# Minibinder mutations against the GspE N-terminal domain

The target is a bacterial type II secretion system protein GspE N-terminal domain-containing protein.

Target sequence: MTIRRILKSQLGELLIEQGLVDQSQLDNALKIQKEKGGLIGEILVELGYAKEEDIAQALTAQYGFPYLPLSNYEINPDIISIVPARVARQYMFVPIDKIGNNLTIVMSNPLNVQAIEDVELLSGCNVQTFVSTSSDIKRVIEKYYKDKD

Starting minibinder sequence: NKKEELKEIKKKAKNFEKLYEDVIKDKDVENIEGMQELLYALIVKLQEILEEYDGLNEEEKKEFRKLFQKIVRLYQMIQYEFEEIEEKKEKKQ

Predicted complex (target, then binder):
Amino acid sequence: MTIRRILKSQLGELLIEQGLVDQSQLDNALKIQKEKGGLIGEILVELGYAKEEDIAQALTAQYGFPYLPLSNYEINPDIISIVPARVARQYMFVPIDKIGNNLTIVMSNPLNVQAIEDVELLSGCNVQTFVSTSSDIKRVIEKYYKDKD
Amino acid sequence: NKKEELKEIKKKAKNFEKLYEDVIKDKDVENIEGMQELLYALIVKLQEILEEYDGLNEEEKKEFRKLFQKIVRLYQMIQYEFEEIEEKKEKKQ
Repeated sequence: MTIRRILKSQLGELLIEQGLVDQSQLDNALKIQKEKGGLIGEILVELGYAKEEDIAQALTAQYGFPYLPLSNYEINPDIISIVPARVARQYMFVPIDKIGNNLTIVMSNPLNVQAIEDVELLSGCNVQTFVSTSSDIKRVIEKYYKDKD
Repeated sequence: NKKEELKEIKKKAKNFEKLYEDVIKDKDVENIEGMQELLYALIVKLQEILEEYDGLNEEEKKEFRKLFQKIVRLYQMIQYEFEEIEEKKEKKQ
């Protein structure tokens, strides 16, 4: 049995099962998501109901995406140039390595299949995804793409 | 005691480079899956050392960051090999 069945609403249910949020907190975050869009995990963090690290760890535990904190990883500038800054910011990810035709990226929301497909088309590569927190990804984007905007 | 643990982790990381080459030559799915699990466990342990242990001097931190980069790269490579093998099985069916 794989744990790779992915539905957008299942992150909220996972967080309740692990005791990270309660149903009232999730309902409030879902209401905001319906009105303004965005990712349920990021909304829960903005509301103060959950920590980014807990959400990243839940995604790792449930779906098997490797967790990678980026503060200790150095990215080759040639890899960074594969993805325009605007795309990295739009989808909240960063490329970290390319081995042959395989591109590894780190995302805050690896369940965003459309973003992964767009990156595959843009790069011409097969994409493999690690997860990290939004804060770490934003920091890395600013570090490596600072001069591009 | 902590330094002994760190030496063992360095030794494991270096052994994985050799082990990777042997595992890939055989294309054995069970060995590839086992190595995926071991490499990920080592990634987690190296992350813990770099994030939580304050006893490393700057030279030691550079060593562990290099090991971390190498192990993450091996993990990427083994994942790609696994996907290639699974693709070929699907086409044969």

The structures and binding effects described here are computed estimates, and confirming them would take experiments.

## Tyr40Arg, Glu51Gln, Arg73Val

With these three binder mutations, predicted binding is greatly reduced. In the starting design, Tyr40 lies against target Pro66 and hydrogen-bonds to the backbone of target Tyr67. Glu51 hydrogen-bonds to target Ser71 and Asn72, and Arg73 forms a salt bridge with target Asp97, which valine cannot do. The variant has no reliable modelled pose, and the mutations' effects cannot be separated.

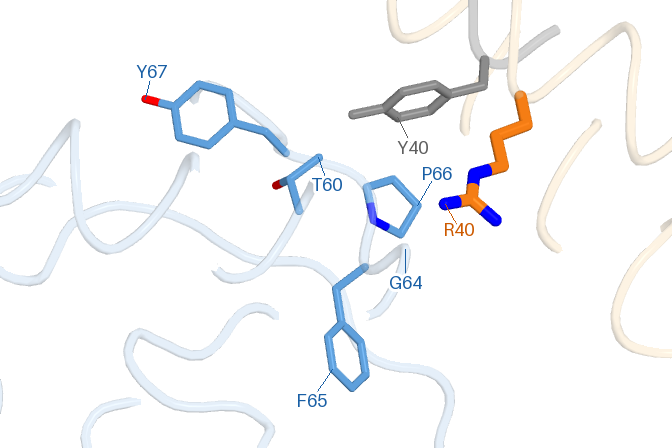
Tyr40Arg near target Pro66 and Tyr67, with the old side chain gray, the new one orange and target residues blue. The close-ups each come from a single predicted structure, whose polar contacts are dashed; the text follows the consensus of the predictions, so the two can differ.

## Glu51Thr, Arg65Lys, Gln79Glu, Tyr80Phe

Predicted binding is essentially unchanged. Thr51 loses the hydrogen bonds to target Ser71 and Asn72, Lys65 only grazes target Asn72 as arginine did, and Glu79 loosens the contact with target Gln128. Phe80 still meets target Asn102 and Gln128 but lacks the hydrogen bonds tyrosine made to target Asn102 and Thr104. These polar contacts seem dispensable, unless the mutations offset one another.

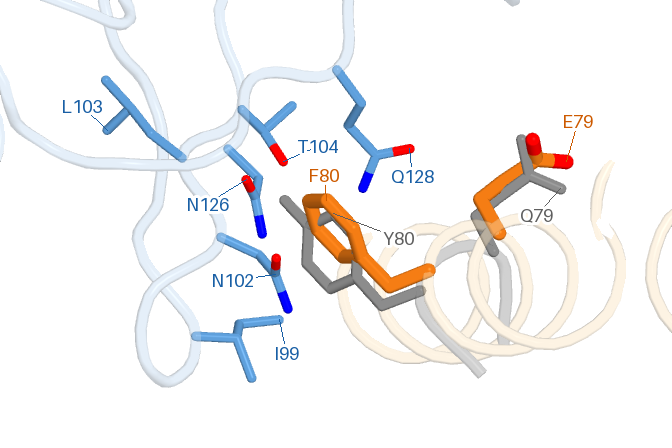
Tyr80Phe and Gln79Glu with target Ile99, Asn102, Thr104 and Gln128.

## Gln76Ile

This helix 3 mutation leaves predicted binding about the same. Gln76 hydrogen-bonds to target Asp97 and Thr104, whereas isoleucine makes nonpolar contact with target Thr104 and Phe130. The new packing may make up for the lost bonds.

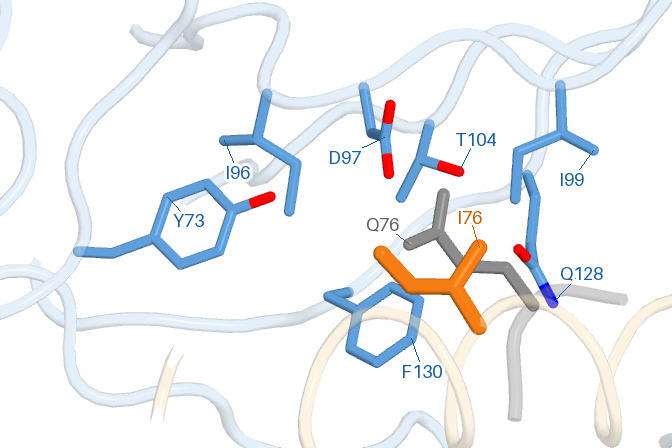
Gln76Ile among target Asp97, Ile99, Thr104 and Phe130.

## Tyr80Ile

Predicted binding is greatly improved, and the variant becomes the parent sequence. Ile80, on helix 3, keeps tyrosine's contacts with target Ile99 and Asn102 while giving up its hydrogen bonds and its packing against target Gln128. A compact, branched side chain may fit these target strands better than a long ring, though the contacts alone do not explain so large a gain.

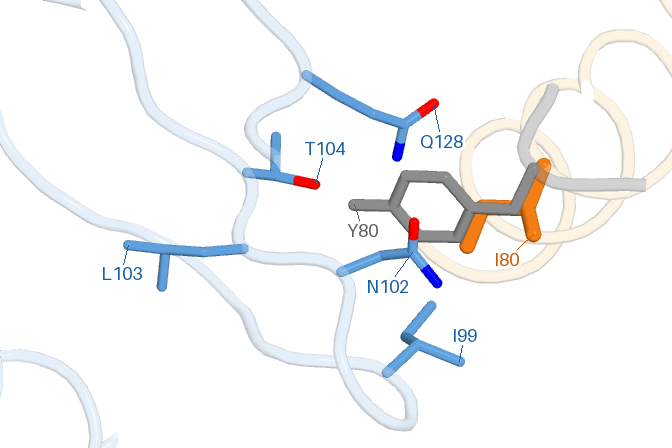
Tyr80Ile beside target Ile99, Asn102, Thr104 and Gln128.

## Ile9Met, Tyr40His, Val44Met, Gln79Met

Together these mutations improve predicted binding, and all four enter the parent sequence. Met44 reaches from helix 2 to target Tyr67 and Pro69, where valine made no lasting contact. Met79 settles against target Pro66, which glutamine only brushed. His40 keeps the hydrogen bond to the target Tyr67 backbone and shifts its packing from Pro66 to that tyrosine. Position 9 stays off the interface. Fuller nonpolar coverage of this target loop is a plausible cause, but no single mutation can be credited.

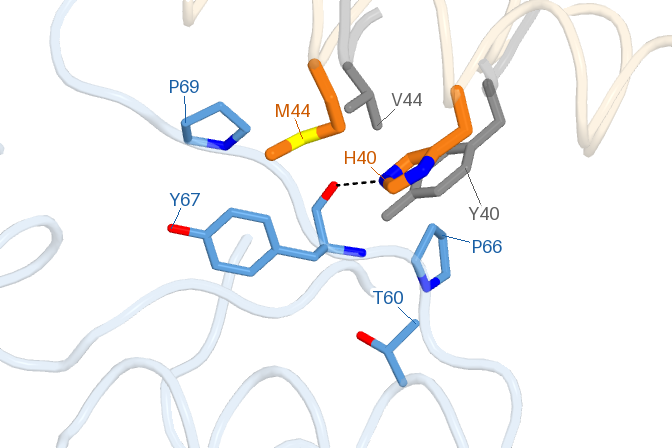
Tyr40His and Val44Met along target Pro66, Tyr67 and Pro69.

## Leu50Phe

Here predicted binding is reduced. Both side chains rest against target Asn72, but with phenylalanine, binder Glu51 loses its hydrogen bonds to target Ser71 and Asn72, and binder Met44 leaves target Pro69. Although contacts form elsewhere, the ring may disturb how helix 2 sits on the loop.

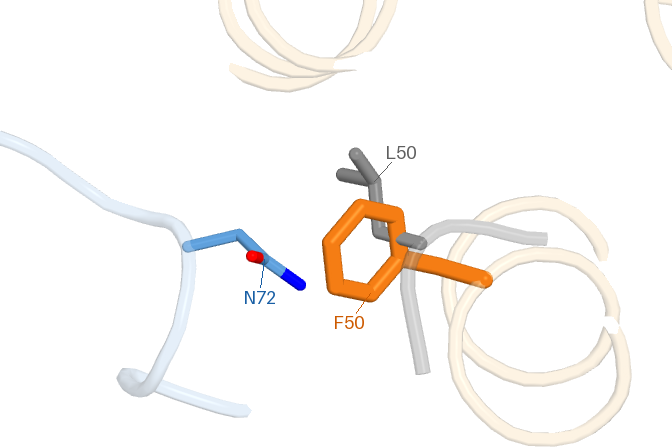
Leu50Phe next to target Asn72.

## Leu50Trp, Glu51Leu, Tyr75His, Ile80Leu

This combination sharply reduces predicted binding. No dependable pose emerges, so the new contacts are unknown. Trp50 adds bulk beside target Asn72, and Leu51 cannot keep glutamate's hydrogen bonds. His75 offers a smaller, more polar ring to target Pro66 and Phe130, while Leu80 changes the branching next to target Ile99. Any of these could contribute.

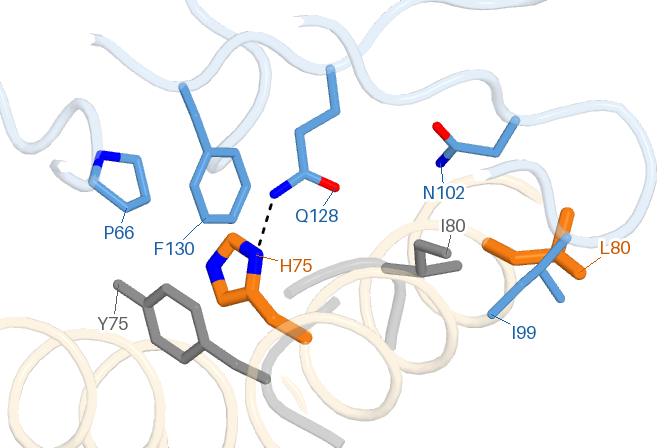
Ile80Leu and Tyr75His with target Pro66, Ile99, Asn102 and Phe130.

## Gln47Asn, Phe64Ser, Tyr75Phe

Predicted binding is improved, so these three mutations are carried forward. The shorter Asn47 stays against target Pro69 and keeps a hydrogen bond to target Asn72, dropping the one to Ser71. Binder Ile43 now also reaches target Pro69. Phe75 retains tyrosine's contacts with target Pro66 and Phe130, nonpolar partners that need no hydroxyl. Position 64 has no stable target contact before or after. Helix 2 may sit closer to the target, but the source of the gain is unresolved.

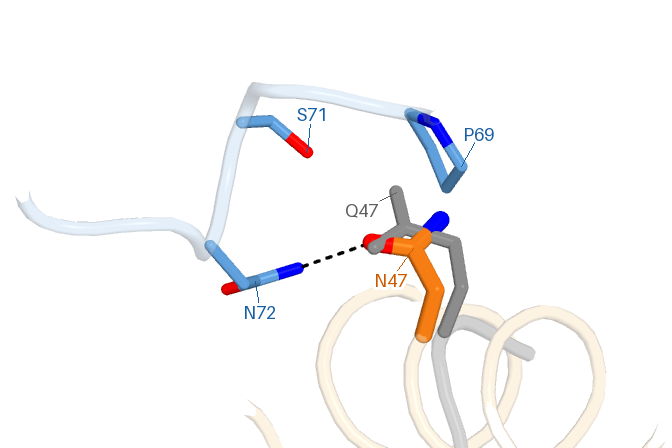
Gln47Asn beside target Pro69, Ser71 and Asn72.

## Glu51Arg, Phe75Val, Gln76Ala, Ile80Glu

A large reduction in predicted binding follows. Arg51 loses the hydrogen bonds to target Ser71 and Asn72. Val75 still touches target Pro66 and Phe130, but Ala76 is too short to retain glutamine's bonds to target Asp97 and Thr104. Glu80 hydrogen-bonds to target Asn102 and leaves target Ile99, as does binder Met77. Thinner packing over the strands probably outweighs a new salt bridge between binder Arg65 and target Glu74.

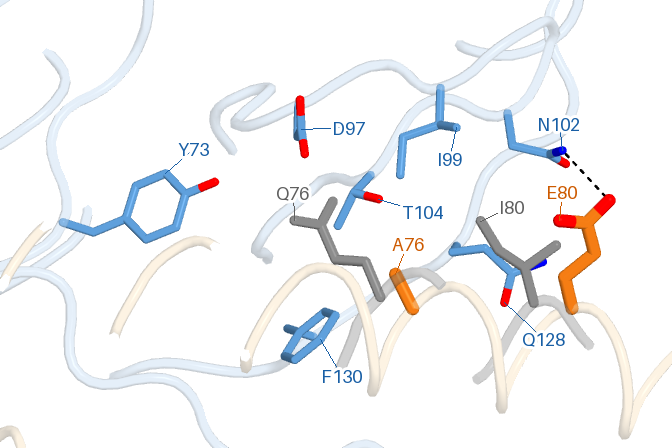
Gln76Ala and Ile80Glu facing target Asp97, Ile99, Asn102 and Thr104.

## Asn1Gly, Tyr20Phe, Glu51Asp

These mutations leave predicted binding effectively unchanged. Binder positions 1 and 20 lie off the interface. Asp51 preserves the hydrogen bonds to target Ser71 and Asn72, suggesting that a shorter carboxylate side chain serves equally well.

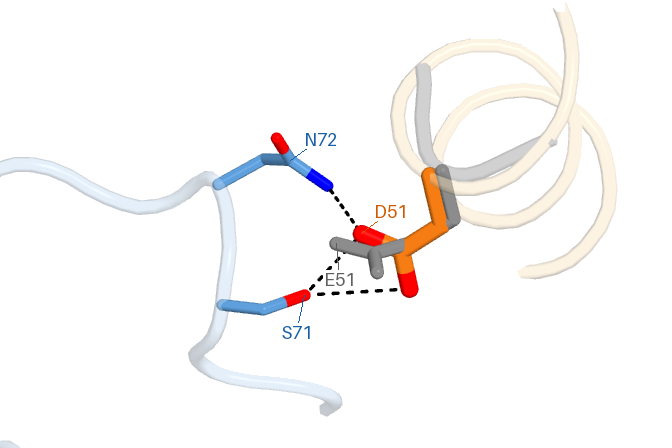
Glu51Asp with target Ser71 and Asn72.

## Asn47Ser

Predicted binding stays about level. Serine keeps the contact with target Pro69, but both it and binder Glu51 lose their hydrogen bonds to target Asn72. Those bonds appear to contribute little here.

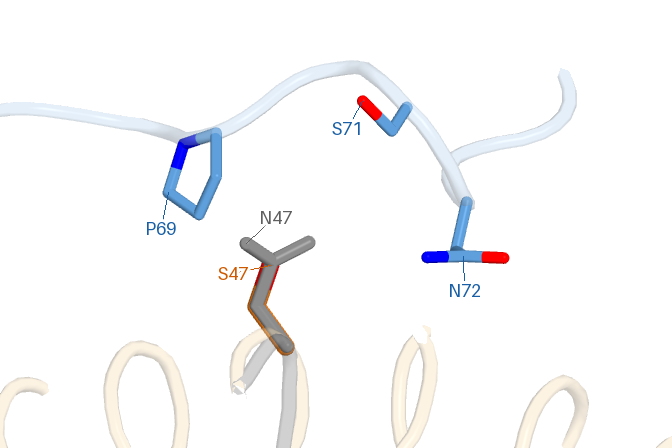
Asn47Ser near target Pro69, Ser71 and Asn72.

## Lys18Gly

There is no clear change in predicted binding. Neither side chain at this helix 1 position engages the target. Glycine tends to destabilize helices, but no such cost is evident in the outcome.

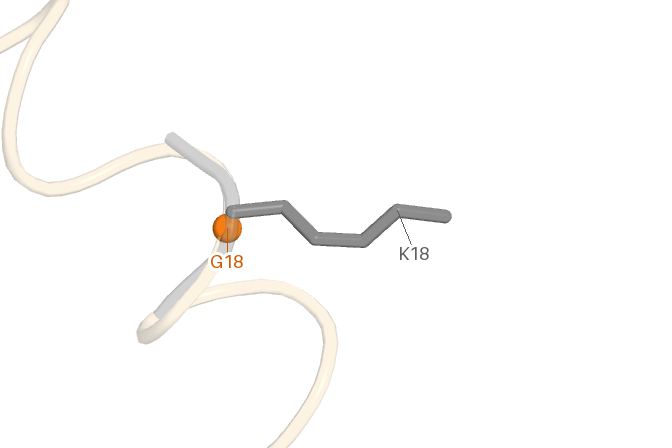
Lys18Gly, with no target residue close enough to draw.

## Phe68Gln

With this single mutation, predicted binding is greatly reduced. Phe68, on helix 3, lies against target Asn72 and Tyr73, while glutamine retains only the Tyr73 contact. Binder Ile43, Val72 and Met77 also lose their respective contacts with target Pro69, Leu68 and Ile99, although binder Met79 gains others. The aromatic ring probably seats the whole interface in a way a flexible amide cannot.

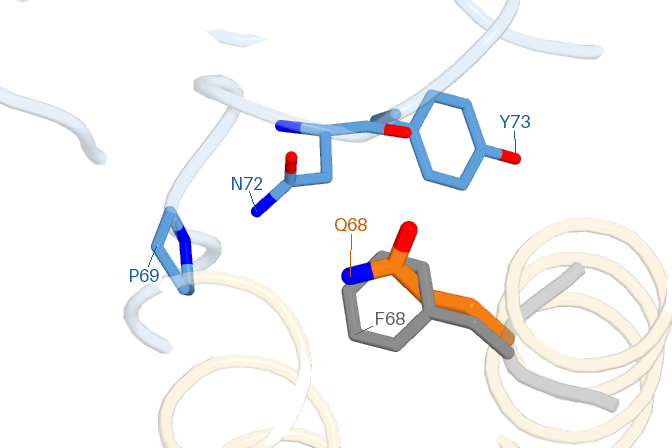
Phe68Gln against target Pro69, Asn72 and Tyr73.

## Glu86Lys

Reversing this charge leaves predicted binding much as it was. Position 86, near the end of helix 3, makes no persistent target contact with either side chain.

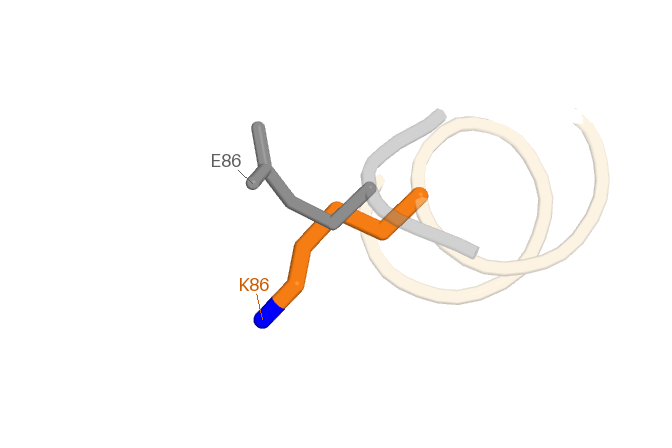
Glu86Lys, with no target residue within drawing range.

## Val72Ile

Predicted binding is practically unchanged. Like valine, isoleucine nestles against target Leu68 and Tyr73, so the site seems to accept an extra carbon without rewarding it. The backbone hydrogen bond from binder Ile80 to target Gln128 is lost at no apparent cost.

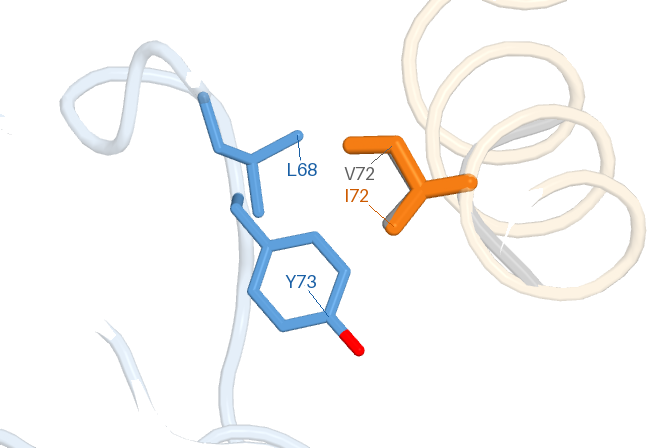
Val72Ile beside target Leu68 and Tyr73.

## Leu50His, Phe75Trp, Glu83Phe

This variant has reduced predicted binding. His50 still meets target Asn72, Trp75 still covers target Pro66 and Phe130, and Phe83 loses glutamate's faint contact with target Gln128. Elsewhere, binder His40 loses its bond to the target Tyr67 backbone and binder Met77 leaves target Ile99. The bulkier rings may shift the helices, though their separate effects are unknown.

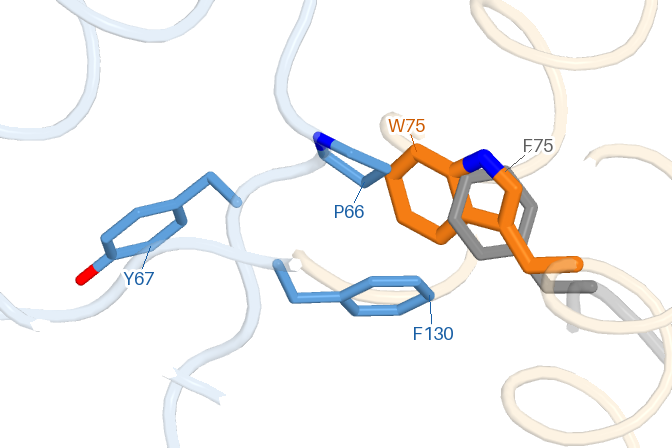
Phe75Trp with target Pro66, Tyr67 and Phe130.

## Final design and target preferences

The best design carries Ile9Met, Tyr40His, Val44Met, Gln47Asn, Phe64Ser, Tyr75Phe, Gln79Met and Tyr80Ile. Its predicted binding is greatly improved over the start, and its interface is modelled with confidence.

Final sequence: NKKEELKEMKKKAKNFEKLYEDVIKDKDVENIEGMQELLHALIMKLNEILEEYDGLNEEEKKESRKLFQKIVRLFQMIMIEFEEIEEKKEKKQ

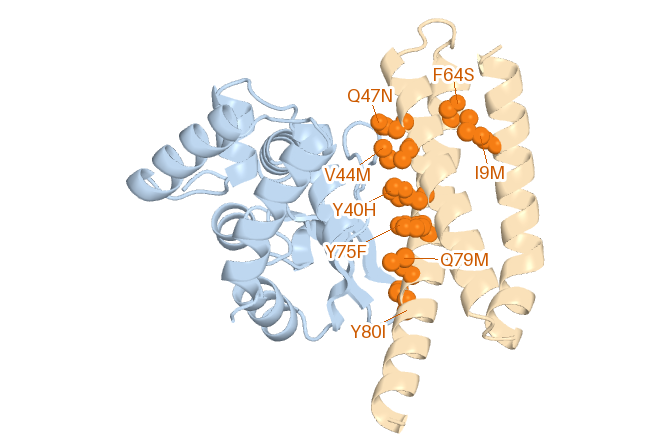
The final complex, with the target pale blue, the binder pale orange and side chains that differ from the start as orange spheres.

The predictions favor close, largely nonpolar packing by binder helices 2 and 3. Single mutations give the clearest guidance: keep aromatic Phe68 against target Tyr73, use compact Ile80 at target Ile99, and prefer leucine to phenylalanine at position 50. With less certainty, since they arrived in groups, the predictions favor binder His40, Met44, Asn47, Phe75 and Met79 around the target loop from Pro66 to Asn72.

Several binder positions allow a choice: asparagine or serine at 47, glutamate or aspartate at 51, valine or isoleucine at 72, and glutamine or isoleucine at 76. Binder Arg73 keeps its salt bridge to target Asp97, although its value is never isolated.

The predictions argue against glutamine at binder position 68, rings at 50, and combining a very small residue at 76 with a charged one at 80. Preserving every hydrogen bond appears to matter less than keeping well-fitted side chains against the target's loop and strands.